# Reshaping an antibody against an XRE family transcriptional regulator

The target is an XRE family transcriptional regulator (residues unprefixed): METLRETGTESTAHADTVQKNVADIARFLQENFGQRLAAFVAGIEDPKQVGKWCSGQNSPRIDSELRLRAAYQVFRMIALAENPHTARAWMIGMNPQLEDDSPVQAIAEDRHKDVMAAARSYIKGDL

The starting antibody Fv (heavy chain H: and light chain L:, each numbered sequentially): VH: QVQLVQSGAEVKKPGASVKVSCKAFGYTFRGYEMHWVRQAPGQGLEWVGWIIVQLNIANYAQKFQGRVTMTRDTSISTAYMELSRLRSDDTAVYYCARELPGQVAMDIWGQGTMVTVSS VL: DIQMTQSPSSVSASVGDRVTIACRASESISNYLNWYQQRPGKAPQLLIYANDKLQSGVPSRFSGSGSGTDFTLTINSLQPEDFATYYCQQYNFNSWTFGGGTKLEIK

Backbone model:
Amino acid sequence: METLRETGTESTAHADTVQKNVADIARFLQENFGQRLAAFVAGIEDPKQVGKWCSGQNSPRIDSELRLRAAYQVFRMIALAENPHTARAWMIGMNPQLEDDSPVQAIAEDRHKDVMAAARSYIKGDL
Amino acid sequence: QVQLVQSGAEVKKPGASVKVSCKAFGYTFRGYEMHWVRQAPGQGLEWVGWIIVQLNIANYAQKFQGRVTMTRDTSISTAYMELSRLRSDDTAVYYCARELPGQVAMDIWGQGTMVTVSS
Amino acid sequence: DIQMTQSPSSVSASVGDRVTIACRASESISNYLNWYQQRPGKAPQLLIYANDKLQSGVPSRFSGSGSGTDFTLTINSLQPEDFATYYCQQYNFNSWTFGGGTKLEIK
């Protein structure tokens, strides 16, 4: 008996997010977005704070941590399906499912469920 | 037609600042990122930085950190690059270039703006 | 920073020749490489993106190949309009680096 089970890029991205500590997530996002965009996603004004998160010197507040984790999960979903450069382009581009906001803007506004839905649509080719 | 039209040539003294403009035509300006690249006389291309036009968030090459600012005005479809504390080795043609969405390449370039820094 | 080394720095060739231009990255860049053409006195133009994909309107005599650290632009059957300077360019999220250029001159 053969069961076709689609574990998909979403399942892998979710597992990776749950397993990583916030310093590792911040470091990943700094490497893939740059410090200024990573700060924007987290909803903070000072990009140097991202560097302190990366080193473990500081920890983000809960709202910033949730934003970083959402961005990491979504980025990984698109990057595993495509590549990291396409994932970045998708994250900053206008998205009709997000009322023409970019995914990074929507995450900064705590619209994480909407962004996850948009990412799933992209992966399936619906968008 | 899709094009980028830059401001005219500038002559500056060392220590001054210059602000180059890049006006976009024929496409949705907010939908594309903008790069700035320079070329000293007789030399190769050097990346200066880029701006996420919709978000007004810029990233600069390390060499230019602290001296360059990239901005835009979406109401007139115009990007700007300002370089401060000019030195003679900043003499170059400065180009703006649009990034292809999803392709990470510079597909449309402005005509270039010659900036001459003479002591 | 990733350094890009182009070779040769210049090459003389005749119309109809096949020319190859090399670009070497200081570390692996997978296939994240573009090629640009710059004619004298003009802005650069995108030629090839993602290593081997031709930009719209670029003749099929141009091709890109390679991966990792070593990349090649090939021009089959040179035409008079191909005499220009060619640049490779790597990309990542925070820095973009051009090679030093290869000037292709008429023999």
């Amino acid at each position: 008996m053969e069961t076709l089970r689609e574990t998909g890029t979403e399942s892998t991205a979710h597992a990776d997010t749950v397993q990583k500590n916030v310093a590792d997530i911040a470091r990943f996002l700094q490497e893939n977005f740059g410090q200024r965009l990573a700060a924007f996603v987290a909803g903070i004004e000072d990009p140097k704070q991202v560097g302190k998160w990366c080193s473990g010197q500081n920890s983000p507040r809960i709202d910033s941590e949730l934003r970083l984790r959402a961005a990491y999960q979504v980025f990984r979903m698109i990057a595993l399906a495509e590549n990291p450069h396409t994932a970045r382009a998708w994250m900053i581009g206008m998205n009709p499912q997000l009322e023409d906001d970019s995914p990074v803007q929507a995450i900064a506004e705590d619209r994480h469920k909407d962004v996850m839905a948009a990412a799933r649509s992209y992966i399936k080719g619906d968008l | 037609q899709v094009q980028l039209v830059q401001s005219g040539a500038e002559v500056k003294k060392p220590g001054a600042s210059v602000k180059v403009s890049c006006k976009a035509f024929g496409y949705t300006f907010r939908g594309y990122e903008m790069h700035w690249v320079r070329q000293a006389p007789g030399q190769g291309l050097e990346w200066v930085g880029w701006i996420i036009v919709q978000l007004n968030i810029a990233n600069y090459a390390q060499k230019f950190q602290g001296r360059v600012t990239m901005t835009r005005d979406t109401s007139i479809s115009t990007a700007y690059m300002e370089l401060s504390r000019l030195r003679s080795d900043d003499t170059a043609v400065y180009y703006c270039a649009r990034e292809l969405p999803g392709q990470v390449a510079m597909d449309i370039w402005g005509q270039g703006t010659m900036v001459t820094v003479s002591s | 920073d990733i350094q890009m080394t182009q070779s040769p720095s210049s090459v003389s060739a005749s119309v109809g020749d096949r020319v190859t231009i090399a670009c070497r990255a200081s570390e692996s860049i997978s296939n994240y490489l573009n090629w640009y053409q710059q004619r004298p006195g003009k802005a650069p133009q995108l030629l090839i993106y993602a290593n081997d994909k031709l930009q719209s309107g670029v003749p099929s005599r141009f091709s890109g190949s390679g991966s990792g650290t070593d990349f090649t632009l090939t021009i089959n059957s040179l035409q008079p309009e191909d005499f220009a300077t060619y640049y490779c360019q790597q990309y990542n999220f925070n820095s973009w680096t051009f090679g030093g250029g290869t000037k292709l001159e008429i023999k």

All structures and binding outcomes here are computed predictions, not measurements.

## 1. What does H:p.Arg30Trp do?

H:Arg30, in CDR-H1, only grazes Met94. With tryptophan, predicted binding is far weaker, and the starting design stays. No reliable pose emerges, but a rigid, bulky ring may fit poorly where a flexible, charged chain sat.

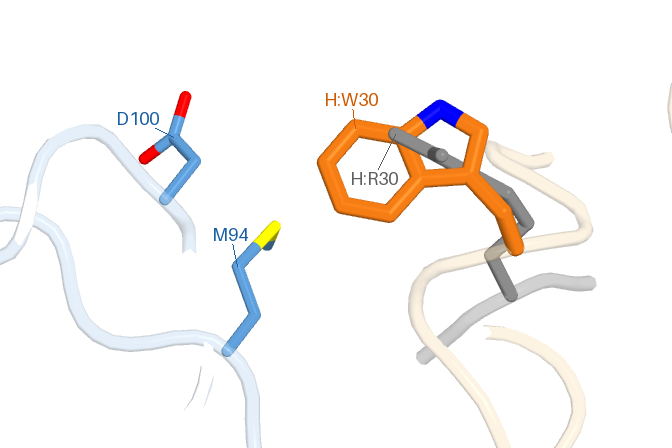
H:p.Arg30Trp near Met94 and Asp100, with the old side chain gray, the new one orange and target residues blue. In every panel, a dashed line is a polar contact in that particular model; the text counts only contacts that most of the models share.

## 2. How does H:p.Gln54Asn fare?

H:Gln54, in CDR-H2, rests against Met94. Shortening it by one carbon increases predicted affinity, making this the best design so far. Asparagine hydrogen-bonds to the Ile92 backbone, and H:Leu55 also reaches Ile92. The closer fit seems to outweigh losses elsewhere, including the salt bridge from H:Glu33's CDR-H3 neighbour, H:Glu99, to Arg88.

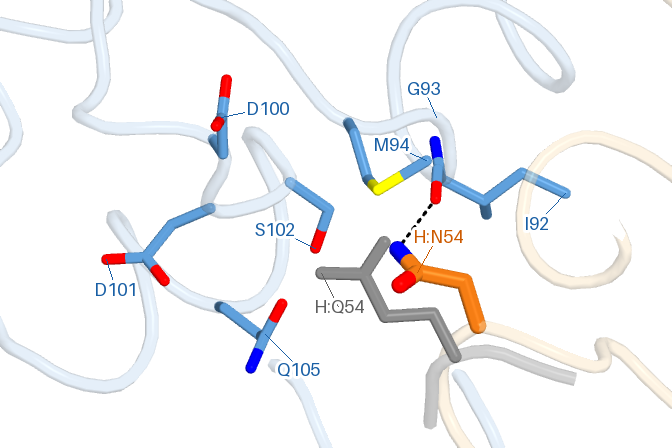
H:p.Gln54Asn beside Ile92, Gly93 and Met94.

## 3. What about H:p.Pro101Leu with H:p.Gly102Tyr?

In CDR-H3, H:Pro101 skims Ala89, while H:Gly102 skims His85 and Ala89. Predicted binding is stronger, and both changes carry forward.

Leucine meets Ile92, and tyrosine lies against Thr86, Ala89 and Trp90. H:Glu33 gains a salt bridge to Arg88, while H:Asn54 trades its hydrogen bond for contact with Met94. Covering more of this largely nonpolar helix face probably helps, though neither change can take the credit alone.

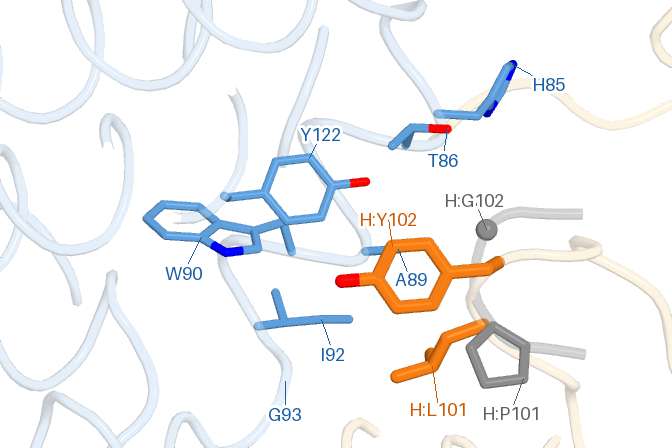
H:p.Pro101Leu and H:p.Gly102Tyr near Thr86, Ala89, Trp90 and Ile92.

## 4. What follows from H:p.Leu55Asp and L:p.Tyr32Ile?

H:Leu55 in CDR-H2 touches Phe40, and L:Tyr32 in CDR-L1 touches His85. The pair scores far below the best design so far and yields no dependable pose. A charge beside nonpolar Phe40 could be costly, as could removing a ring from His85.

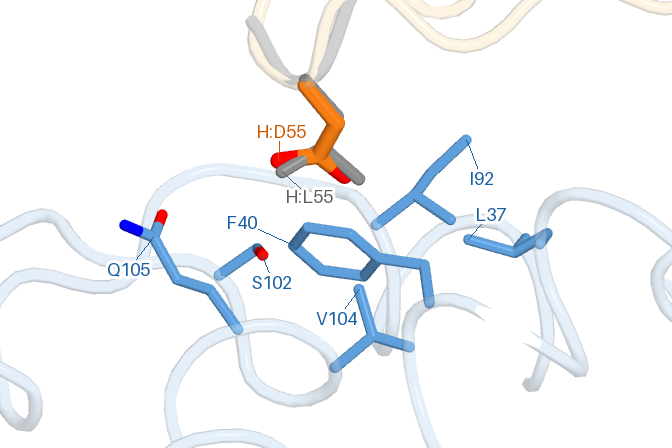
H:p.Leu55Asp overlaid on the earlier design's pose, near Leu37, Phe40 and Ile92.

## 5. What happens with H:p.Val104Asn?

H:Val104, in CDR-H3, brushes His85. Predicted affinity decreases sharply, so valine stays. Yet asparagine hydrogen-bonds to Arg88 and the His85 backbone, while H:Tyr102 loses Thr86. The new bonds may not repay the cost of stripping water from an amide.

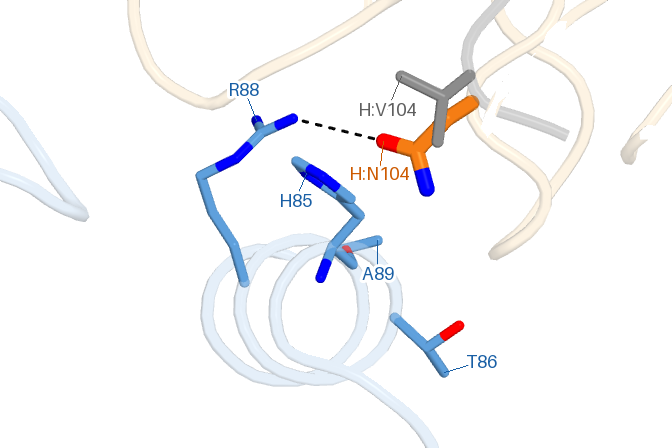
H:p.Val104Asn beside His85 and Arg88.

## 6. How do L:p.Tyr32His and L:p.Tyr91His compare?

Both tyrosines, in CDR-L1 and CDR-L3 respectively, lean on His85. Predicted affinity is lower with histidines, and neither is kept. L:His32 adds a hydrogen bond to His85, but L:His91 hardly reaches it, and H:Tyr102 loses Trp90. Smaller, more polar rings may enclose His85 less well.

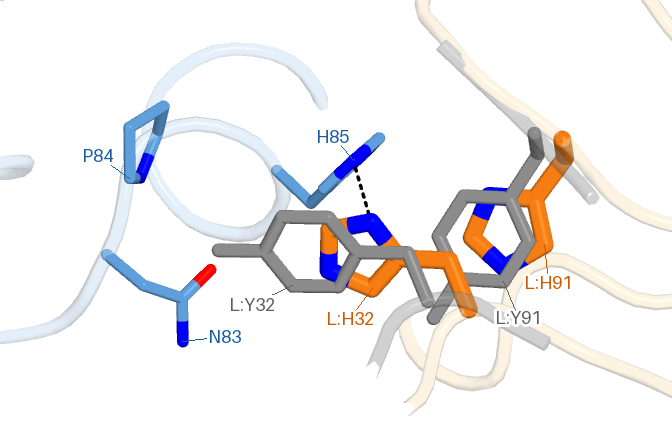
L:p.Tyr32His and L:p.Tyr91His near Asn83, Pro84 and His85.

## 7. Where do H:p.Arg30Glu and H:p.Asn54Tyr lead?

H:Arg30 and H:Asn54 both contact Met94 at this stage. Replacing them makes predicted binding much weaker, so both stay. Without a trustworthy pose, the cause is uncertain: glutamate may be repelled by nearby Asp100, or tyrosine may crowd the site.

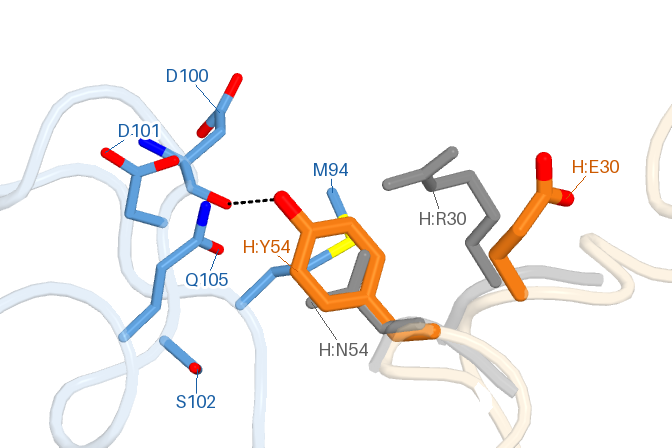
H:p.Arg30Glu and H:p.Asn54Tyr with Met94, Asp100 and Asp101.

## 8. What is the effect of L:p.Tyr91Leu?

L:Tyr91 sits against His85, and this time it changes alone. The variant scores far below the best design so far. Leucine still touches His85 and H:Trp50 gains contacts, but the H:Glu33 salt bridge to Arg88 disappears. A flat aromatic ring may suit the target's histidine better than a branched chain does.

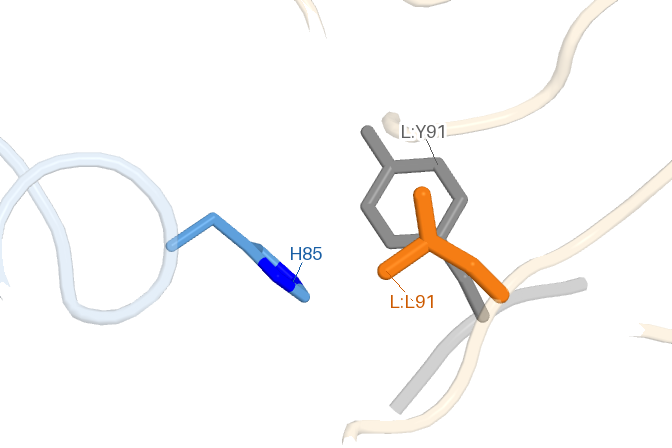
L:p.Tyr91Leu beside His85.

## 9. What comes of H:p.Ala105Lys with L:p.Asn94Ala?

H:Ala105 in CDR-H3 has no consistent target contact, while L:Asn94 in CDR-L3 hydrogen-bonds to the Glu31 backbone. Predicted affinity is higher, and both changes join the best design so far.

L:Ala94 bonds backbone to backbone with Glu31 and nestles against Phe33, as H:Trp50 now does. H:Asn54 regains its Ile92 bond, H:Leu55 shifts from Phe40 to Ile92, and H:Arg30 leaves Met94. Alanine may let the loop settle closer, but H:Lys105 could contribute indirectly despite lacking a steady contact.

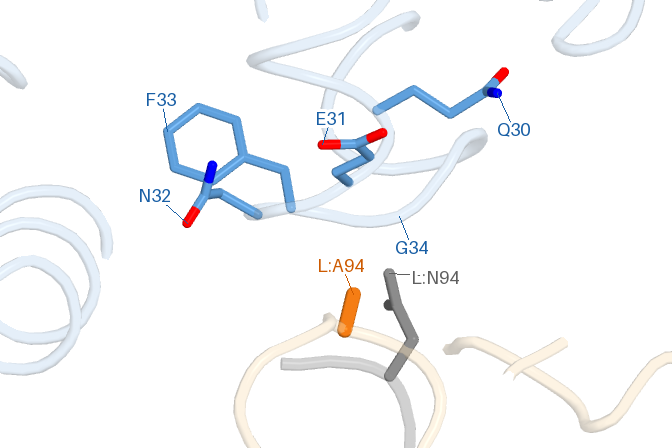
L:p.Asn94Ala near Glu31, Asn32 and Phe33.

## 10. How do H:p.Ile52Met and L:p.Tyr32Phe play out?

H:Ile52 in CDR-H2 presses on Ile92, and L:Tyr32 on His85. Predicted binding becomes far weaker, and the pair is dropped. No convincing pose remains to explain why, though isoleucine's branched shape or tyrosine's hydroxyl may matter.

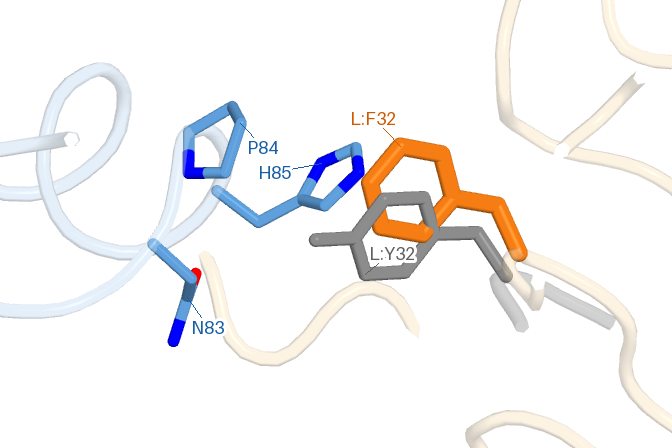
L:p.Tyr32Phe overlaid on the earlier design's pose, near Asn83, Pro84 and His85.

## 11. What does L:p.Phe93Arg do?

L:Phe93, in CDR-L3, now lies against Glu31. Predicted affinity decreases steeply, so phenylalanine remains. Arginine touches the same residue without forming a salt bridge, and the contacts leave the drop unexplained.

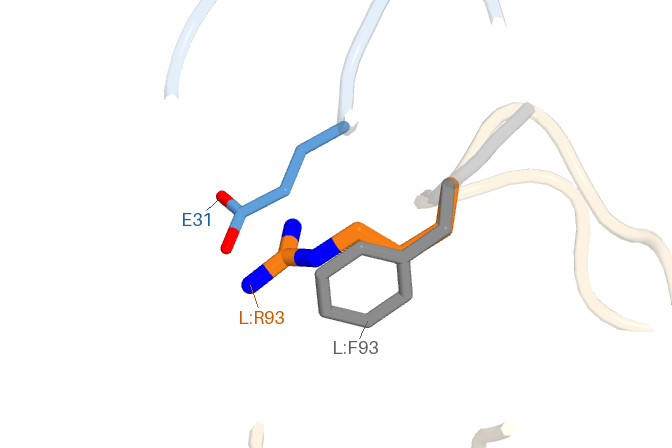
L:p.Phe93Arg beside Glu31.

## 12. What about H:p.Asn54His with H:p.Ile57Val?

H:Asn54 bonds to the Ile92 backbone and touches Met94, while H:Ile57, also in CDR-H2, spans Arg36, Leu37 and Phe40. This pair scores far below the best design so far.

Both replacements keep those contacts. However, the H:Glu33 salt bridge breaks, H:Trp50 leaves Phe33, and H:Leu55 moves from Ile92 to Phe40, suggesting that the altered shapes disturb their neighbours.

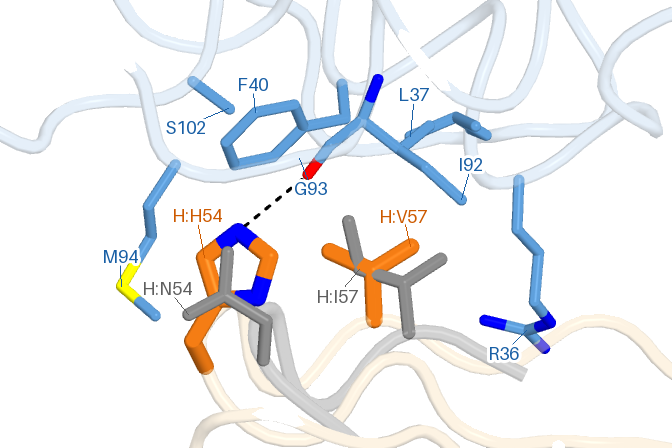
H:p.Asn54His and H:p.Ile57Val with Arg36, Leu37, Phe40, Ile92 and Met94.

## 13. How do H:p.Leu101Asp and H:p.Tyr102Phe fare?

H:Leu101 covers Ala89 and Ile92, and H:Tyr102 covers Thr86, Ala89 and Trp90. Predicted affinity is much lower, and neither change is kept. The pose is unreliable. Burying a charge on a nonpolar patch is a plausible cause, but the missing hydroxyl cannot be excluded.

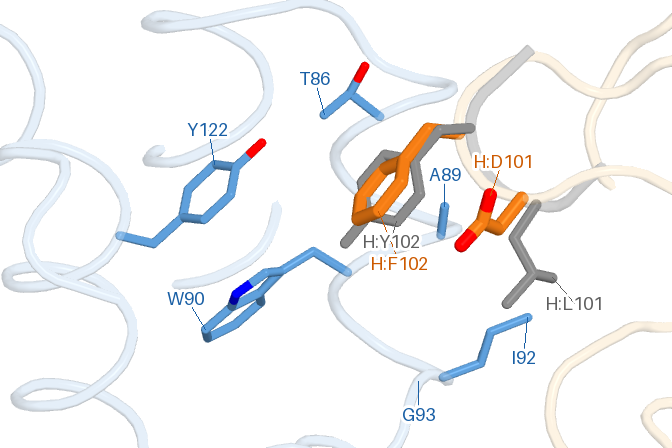
H:p.Leu101Asp and H:p.Tyr102Phe near Thr86, Ala89, Trp90 and Ile92.

## 14. What happens with H:p.Leu101Tyr?

Here H:Leu101, lying on Ala89 and Ile92, changes alone. Tyrosine gives far weaker predicted binding, so leucine stays. The ring contacts Gly93 instead, and the H:Glu33 salt bridge, H:Asn54 hydrogen bond and H:Trp50 contact with Phe33 all vanish. It is probably too large for this spot.

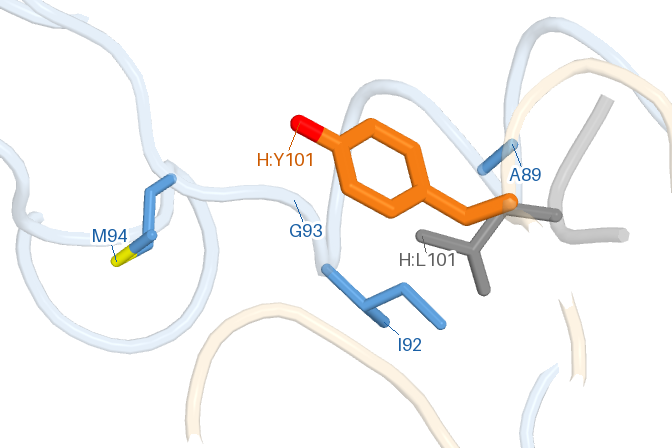
H:p.Leu101Tyr near Ala89, Ile92 and Gly93.

## 15. What follows from H:p.Ala58Tyr and H:p.Tyr102Leu?

H:Ala58 in CDR-H2 just reaches Arg36, while H:Tyr102 rests on Thr86, Ala89 and Trp90. The variant scores far below the best design so far. H:Tyr58 meets Arg36 more fully, but H:Leu102 only skims the tyrosine's former partners. That lost coverage likely outweighs the added contact, though the changes are not tested separately.

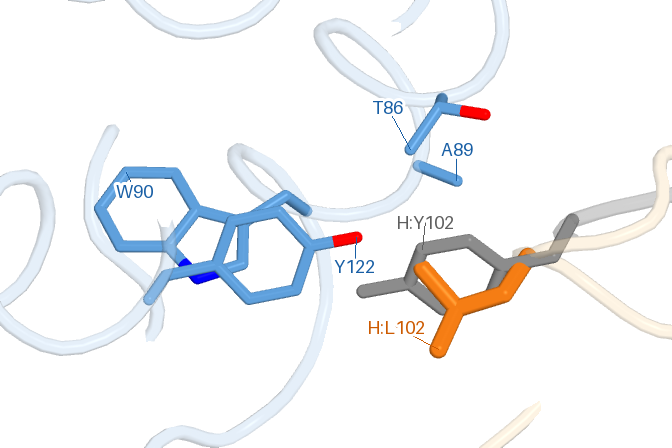
H:p.Tyr102Leu near Thr86, Ala89 and Trp90.

## The resulting design

The best design overall comes from trial 9: VH: QVQLVQSGAEVKKPGASVKVSCKAFGYTFRGYEMHWVRQAPGQGLEWVGWIIVNLNIANYAQKFQGRVTMTRDTSISTAYMELSRLRSDDTAVYYCARELLYQVKMDIWGQGTMVTVSS VL: DIQMTQSPSSVSASVGDRVTIACRASESISNYLNWYQQRPGKAPQLLIYANDKLQSGVPSRFSGSGSGTDFTLTINSLQPEDFATYYCQQYNFASWTFGGGTKLEIK

It carries H:p.Gln54Asn, H:p.Pro101Leu, H:p.Gly102Tyr, H:p.Ala105Lys and L:p.Asn94Ala. Its predicted affinity is far higher than the starting design's, and its interface is modelled with confidence.

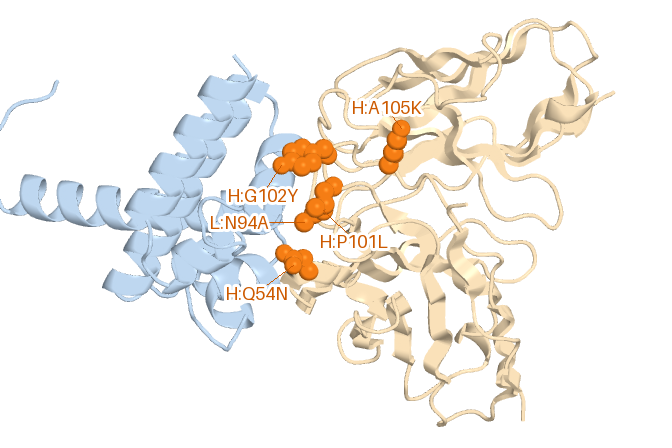
The final complex, with the target pale blue, the binder pale orange and side chains that differ from the start as orange spheres.

## What this target wants from a binder

The predictions favor closely fitted, mostly nonpolar coverage of the helix from His85 to Ile92. That means branched aliphatic chains around Ile92 (H:Ile52, H:Leu55 and H:Leu101), a broad ring over Thr86, Ala89 and Trp90 (H:Tyr102), and two aromatics plus a small nonpolar residue around His85 (L:Tyr32, L:Tyr91 and H:Val104).

On the adjoining patch, they favor H:Ile57 across Arg36, Leu37 and Phe40, aromatic L:Phe93 on Glu31, and H:Trp50 with small L:Ala94 at Phe33. Polar anchors come from acidic H:Glu33 at Arg88, the short H:Asn54 amide at the Ile92 backbone, and the L:Ala94 backbone at Glu31.

They disfavor tryptophan at H:30, tyrosine at H:101, asparagine at H:104, leucine at L:91 and arginine at L:93. Paired changes also caution against acids at H:55 or H:101 and against removing the H:102 ring. Here, an extra hydrogen bond does not ensure stronger predicted binding, especially when the surrounding packing suffers.